Fitting a nanobody to an F420-dependent oxidoreductase

A protein surface that mixes charged and greasy side chains poses a chemical problem: a binder must cover the nonpolar parts without stranding polar groups that were comfortable in water. Here the surface is a helix and its neighboring strands and loops on a Streptomyces F420-dependent oxidoreductase of the PPOX class (TIGR03618), and the binder is a nanobody. All structures, and all judgments of whether binding rises, falls or holds, are computed rather than measured.

Target sequence: MADEVIPRVARGWIDDRAFAVLGIPRTDGSPHLSVVWCMTDGDEVLVSTLRERLKYRLLERDPRATLLVYPRENPNSYVSVEGTVAFHEEGAADLIQALAMRYKGRPYPEEPDAERVTVRLKPERVFVRERPAAGR

Starting nanobody: QVQLVESGGGLVQPGGRLRLSCAASGFPGPISFMQWYRQSPGTERELVAAILITLDKIDYGDSVKGRFTISRDNAKTTVYLEMNSLKPEDTATYYCSAYHKKKYYWGRGTQVTVSS

Predicted complex (target, then binder):
Amino acid sequence: MADEVIPRVARGWIDDRAFAVLGIPRTDGSPHLSVVWCMTDGDEVLVSTLRERLKYRLLERDPRATLLVYPRENPNSYVSVEGTVAFHEEGAADLIQALAMRYKGRPYPEEPDAERVTVRLKPERVFVRERPAAGR
Amino acid sequence: QVQLVESGGGLVQPGGRLRLSCAASGFPGPISFMQWYRQSPGTERELVAAILITLDKIDYGDSVKGRFTISRDNAKTTVYLEMNSLKPEDTATYYCSAYHKKKYYWGRGTQVTVSS
């Protein structure tokens, strides 16, 4: 019902190996943008990063983020997920492996010294634009 | 010590079905993922299906989605791959894999051949 934080169609886009754009405001208000792998976990969206990355430092200071996702086969449709980020270290190595498995069909290369961190985006505003498939 | 043993492979006609099993033993602690991969001669191993236990998710490769089903027993010691509507292109060696403590473990594989 109205209890769907991320509508089913948009959940399908996110979980179908989407390339997503993660937007994070910088101190001066300009956006830092990057392309990320993502997947849903319940009502949240997961992204993997490294503790040393700029996006980690930006989110640690100000945890607001927007994720833009569109289906690979119909890029005129999209979902925009605005929300607040939390970091989780436990299981973060599992997440990058799961993402690599989903996106590439194979394990992610070994990272013996990497400090992986899971970015958990909790949605606060979700906007879905659904367009008919091309060639109708 | 750590062991993954596949079984259930064989020769089957197109349109047929098979059930593969993978028994895991000797792991000192929880397994994060259990998976099936396959490989034909001259190709790279490709993901068939995965149970991502620590993430509570199941994934399938595009070529098998809707035809294959991965499952696990309640005791978490055996994973299964139900293979339906088999096609000649499903012919491959099928490998069980487990991801445990940041490392992948592999079985020795079981052969599936789909042919008239």

Numbering runs sequentially along each chain, without an antibody scheme. Every mutation is in the binder, and each trial builds on the running best, initially the starting design.

Trial 1 changes leucine 52 to phenylalanine and tyrosine 99 to asparagine. The leucine, in CDR2, rests on target Met101, and the tyrosine, in CDR3, on target Asp94 and Gln97. The pair lowers predicted affinity. Phe52 meets target Asp94, Gln97 and Ala98, Asn99 finds no lasting partner, and the binder shifts. Added bulk or the lost tyrosine ring could be responsible.

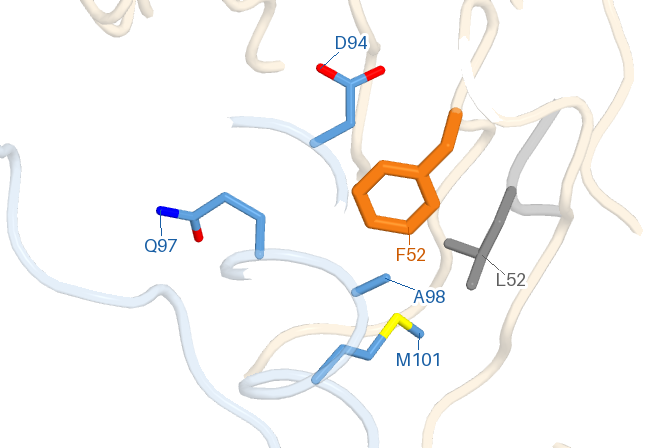
Leucine 52 to phenylalanine near target Asp94, Gln97, Ala98 and Met101, with the old side chain gray, the new one orange and the target blue. Here and below, any dashes link polar atoms that lie close in one sampled model; some don't hold up in repeat predictions, and the text doesn't count them.

Trial 2 changes isoleucine 31 to valine in CDR1 and aspartate 56 to glycine in CDR2. Neither original residue holds the target steadily. Modelled affinity seems about the same, so the starting design stays. The replacements make no lasting contact either, which probably explains the tolerance.

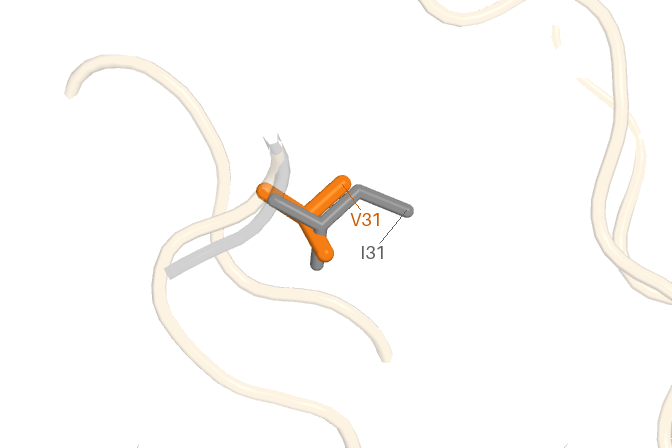
Isoleucine 31 to valine, with no target residue close enough to draw.

Trial 3 changes phenylalanine 33 to asparagine and aspartate 59 to leucine. The CDR1 ring covers target Asp94, Gln97, Ala98 and Met101, while the CDR2 aspartate forms a salt bridge with target Arg102. The prediction is an improvement, and both mutations carry forward. Asn33 only grazes the helix, while Leu59 lies against target Met101 and Arg102. Trading away an aromatic contact and a salt bridge is no obvious gain, and the contacts leave it unexplained.

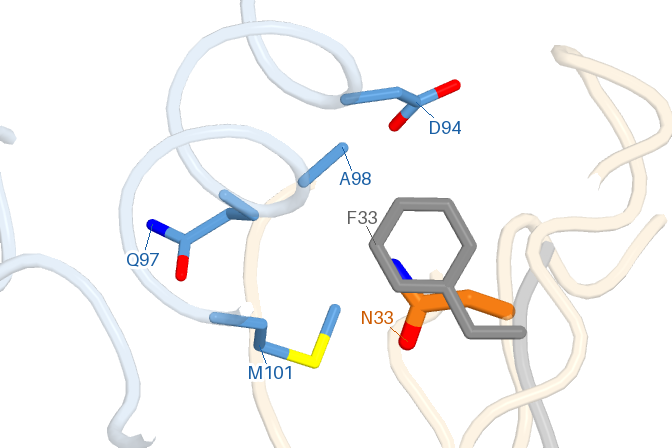
Phenylalanine 33 to asparagine beside target Asp94, Gln97, Ala98 and Met101.

Trial 4 changes lysine 57 to leucine and tyrosine 99 to asparagine. The CDR2 lysine touches target Met39 and hydrogen-bonds to the Thr40 backbone, and the tyrosine leans on target Gln97. These mutations sharply lower predicted affinity. No reliable binding arrangement emerges. Leucine cannot donate the lysine's hydrogen bond, though losing the tyrosine may matter too.

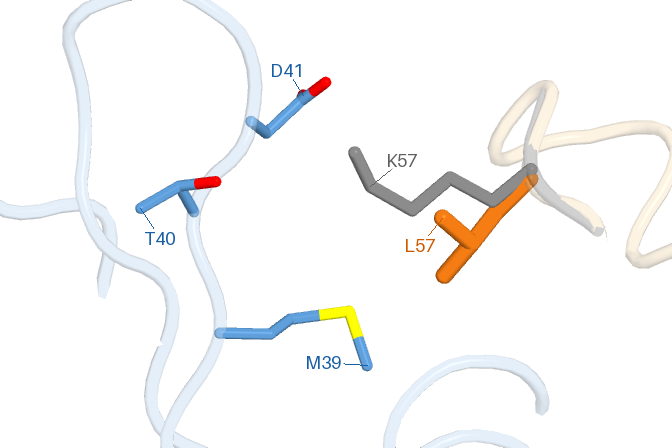
Lysine 57 to leucine, overlaid on the earlier design's pose, near target Met39, Thr40 and Asp41.

Trial 5 changes threonine 54 to tyrosine and tyrosine 99 to glutamate. The CDR2 threonine hydrogen-bonds to target Asp94, and the tyrosine contacts target Gln97. This variant's computed affinity appears far below that of the running best. Its placement is too uncertain to read contacts from, but a new carboxylate near target Asp94 could be repelled.

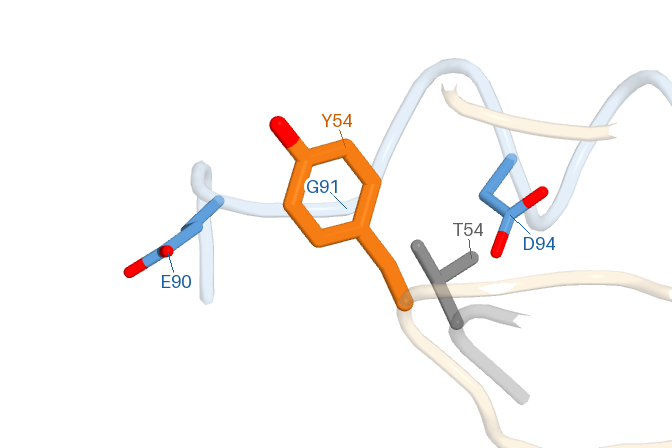
Threonine 54 to tyrosine near target Glu90, Gly91 and Asp94.

Trial 6 changes glutamine 35 to methionine in CDR1 and leucine 59 to glutamate. Both original residues touch target Met101, and the leucine also touches Arg102. The predicted result is a decline. Met35 keeps its contact, and Glu59 leaves target Met101 while forming a salt bridge with Arg102. A new ion pair evidently does not guarantee a better design.

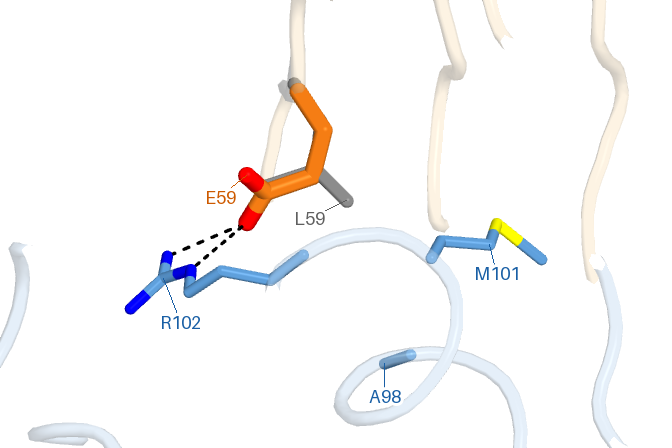
Leucine 59 to glutamate beside target Ala98, Met101 and Arg102.

Trial 7 changes serine 32 to threonine and tyrosine 99 to phenylalanine. The CDR1 serine hydrogen-bonds to target Asp94, and the tyrosine lies on target Gln97. The pair leaves predicted affinity essentially unchanged and is not kept. Thr32 preserves the hydrogen bond, and Phe99 rests on target Ala93 and Gln97. Since the variants with asparagine or glutamate at 99 fare worse, the ring probably matters more than its hydroxyl.

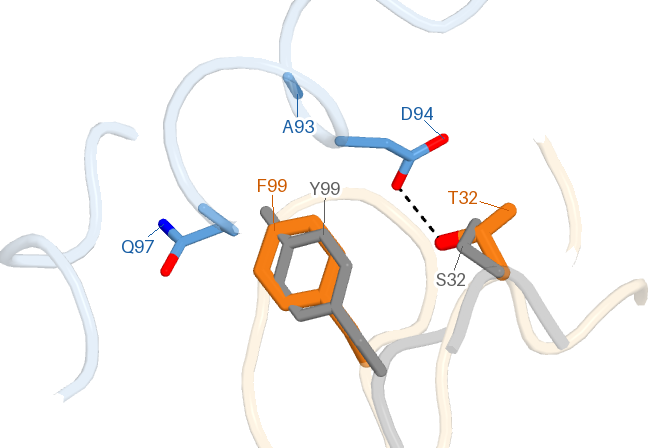
Tyrosine 99 to phenylalanine and serine 32 to threonine beside target Ala93, Asp94 and Gln97.

Trial 8 changes leucine 52 to phenylalanine and tyrosine 104 to arginine. The leucine now touches target Ala98, while the CDR3 tyrosine hydrogen-bonds to target Gln97 and lies against Pro107. Modelled affinity seems lower than the running best's. Arg104 keeps both partners and adds a backbone hydrogen bond with target Glu110. Phe52 spreads along the helix, but binder residues 54, 57 and 59 lose contacts, suggesting that the ring crowds CDR2.

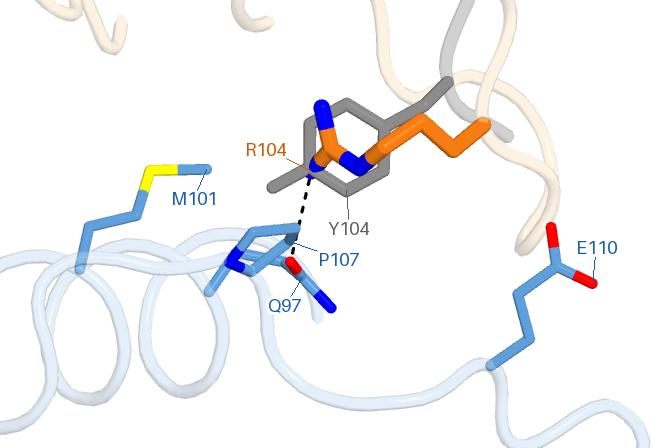
Tyrosine 104 to arginine near target Gln97, Met101, Pro107 and Glu110.

Trial 9 changes threonine 54 to arginine and leucine 55 to tyrosine, both in CDR2. The threonine hydrogen-bonds to target Asp94, and the leucine touches target Leu95. The prediction is an improvement, making this the running best. Arg54 forms salt bridges with target Glu90 and Asp94. Tyr55 nestles against target Met39, Leu46, Leu95 and Ala98 and hydrogen-bonds to the Leu95 backbone. Either could help, since one complements an acidic patch and the other fills a greasy hollow.

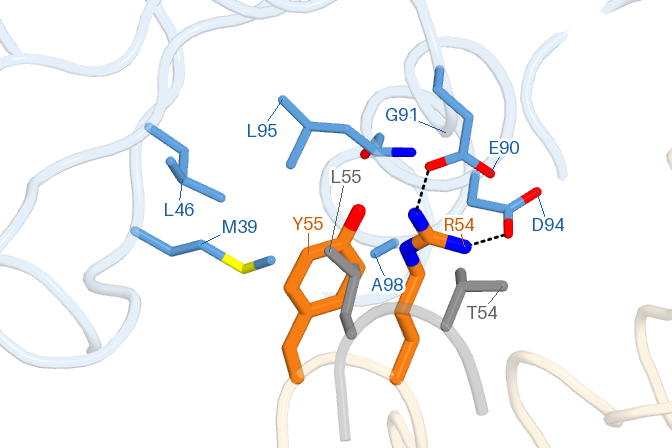
Leucine 55 to tyrosine and threonine 54 to arginine among target Met39, Leu46, Glu90, Gly91, Asp94, Leu95 and Ala98.

Trial 10 changes lysine 57 to tyrosine and leucine 59 to isoleucine. The lysine now pairs with target Asp15 and hydrogen-bonds to Thr40, and the leucine touches target Met101 and Arg102. Together the mutations greatly lower predicted affinity. Ile59 keeps its partners and Tyr57 hydrogen-bonds to target Asp15 and Thr40, but the salt bridge disappears, as do hydrogen bonds from binder Tyr37 and Tyr55 to the target backbone. As in trial 4, the lysine's charge and flexibility may be hard to replace.

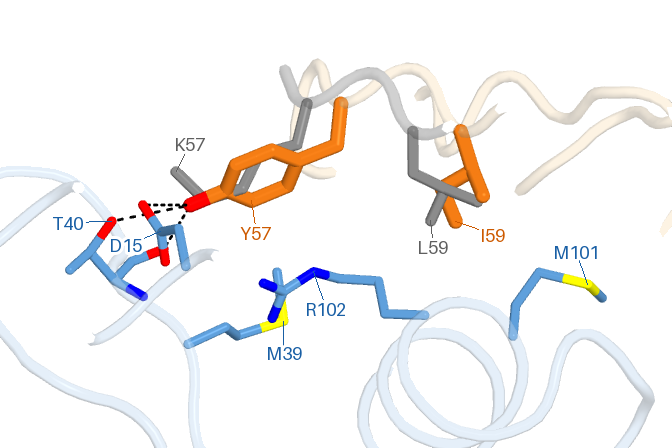
Lysine 57 to tyrosine and leucine 59 to isoleucine near target Asp15, Met39, Thr40, Met101 and Arg102.

Trial 11 changes proline 28 to threonine and leucine 59 to aspartate. The CDR1 proline has no stable partner, and the leucine lies on target Met101 and Arg102. Computed affinity appears higher, and both mutations are kept. Thr28 makes no lasting contact, while Asp59 restores the original salt bridge with target Arg102. That may help, but trial 3 improves while removing it, so its value may depend on context, or Thr28 may act indirectly.

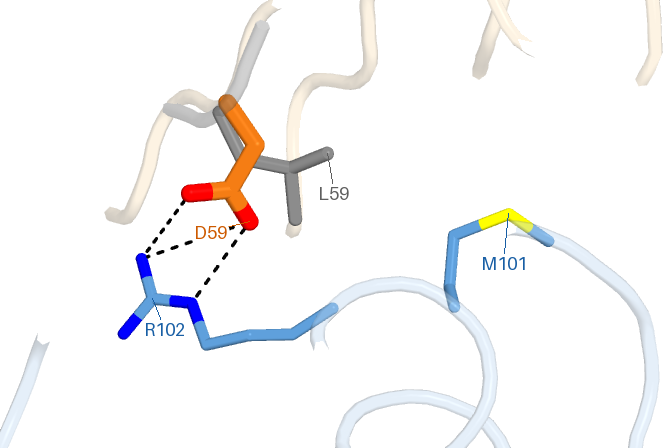
Leucine 59 to aspartate beside target Met101 and Arg102.

Trial 12 changes serine 32 to histidine and tyrosine 104 to phenylalanine. The serine touches target Asp94, and the tyrosine contacts target Gln97, Met101 and Pro107. The predicted result is a decline. His32 still meets target Asp94, but Phe104, lacking a hydroxyl, loses the hydrogen bond to target Gln97. Binder Arg54 also loses its bridge to target Glu90, so the cost may be shared.

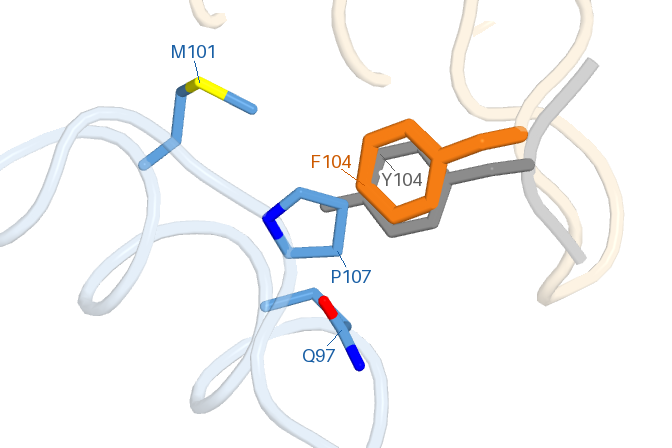
Tyrosine 104 to phenylalanine beside target Gln97, Met101 and Pro107.

Trial 13 changes arginine 54 to serine and tyrosine 55 to leucine. The arginine bridges target Glu90 and Asp94, and the tyrosine occupies the hollow by target Leu95. The pair steeply lowers predicted affinity. Ser54 offers just a hydrogen bond to target Asp94, and Leu55 reaches only target Leu95. Giving up charge pairing and nonpolar burial together is the likely cause.

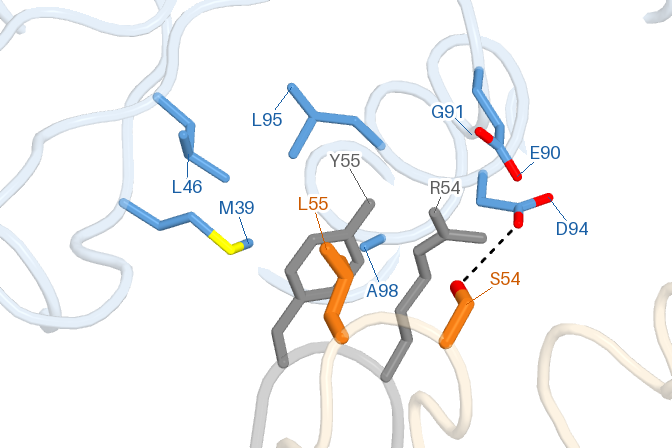
Tyrosine 55 to leucine and arginine 54 to serine among target Met39, Leu46, Glu90, Gly91, Asp94, Leu95 and Ala98.

Trial 14 changes aspartate 59 to tryptophan and tyrosine 104 to serine. The aspartate pairs with target Arg102, and the tyrosine spans target Gln97, Met101 and Pro107. Modelled affinity seems lower than the running best's. Trp59 touches target Arg102 without a salt bridge, and Ser104 is probably too short to hold the target. Either loss could contribute.

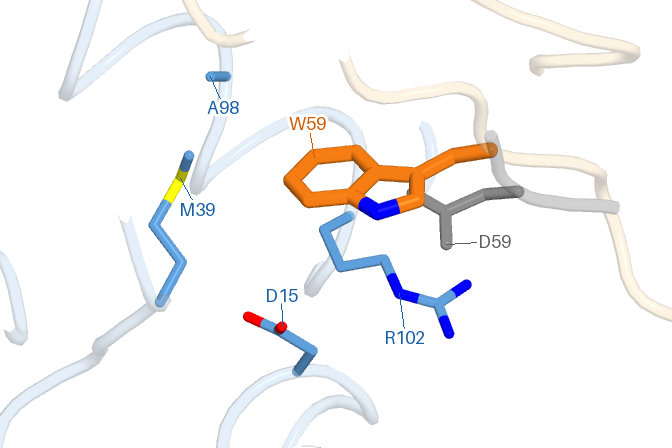
Aspartate 59 to tryptophan near target Asp15, Met39, Ala98 and Arg102.

Trial 15 changes serine 32 to asparagine and arginine 54 to serine. Both original residues touch target Asp94, and the arginine also pairs with Glu90. The prediction is a decline. Asn32 only brushes target Asp94, and Ser54 has no steady partner. The drop is milder than in trial 13, where Tyr55 also goes, suggesting that arginine and tyrosine each contribute.

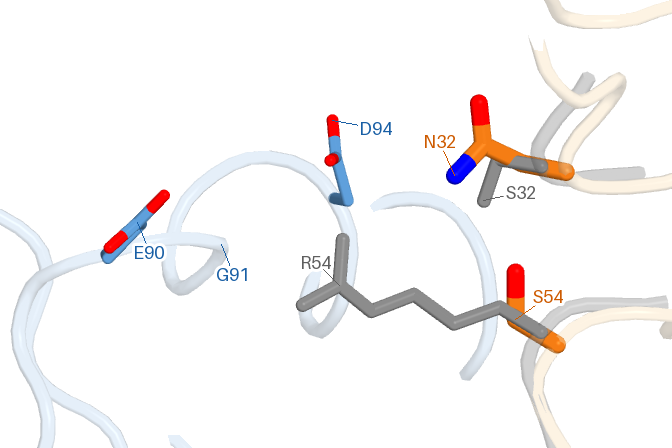
Arginine 54 to serine and serine 32 to asparagine near target Glu90, Gly91 and Asp94.

The best design overall comes from trial 11 and is predicted to bind far better than the start, with a confidently modelled interface. It carries proline 28 to threonine, phenylalanine 33 to asparagine, threonine 54 to arginine and leucine 55 to tyrosine.

Final nanobody: QVQLVESGGGLVQPGGRLRLSCAASGFTGPISNMQWYRQSPGTERELVAAILIRYDKIDYGDSVKGRFTISRDNAKTTVYLEMNSLKPEDTATYYCSAYHKKKYYWGRGTQVTVSS

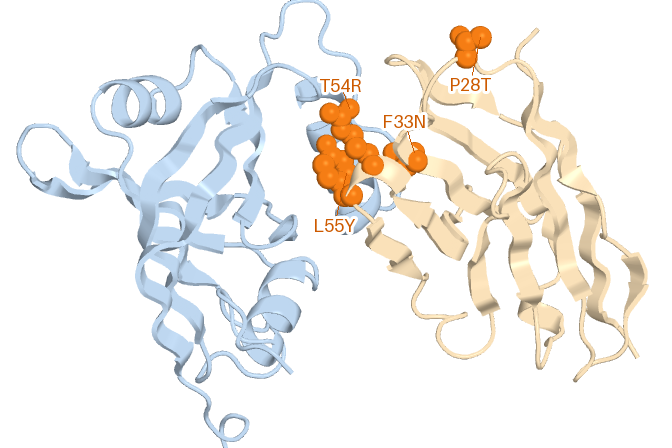
The whole final complex, with the target pale blue, the binder pale orange and side chains that differ from the start as orange spheres.

The predictions favor a CDR2 that matches this target patch by patch: arginine at 54 for target Glu90 and Asp94, tyrosine at 55 for the hollow around target Leu95, and lysine at 57 for target Asp15 and Thr40. Aspartate at 59 suits target Arg102, though leucine also serves. Binder Gln35, Tyr37, Leu47 and Leu52 surround target Met101, while CDR3 does best with an aromatic ring at 99 and tyrosine at 104, both against target Gln97. Because mutations come in pairs, each preference is an inference. On that footing, the predictions argue against phenylalanine at 52, anything bulkier than threonine at 32, and giving up the positive charges at 54 and 57 or the rings at 55, 99 and 104.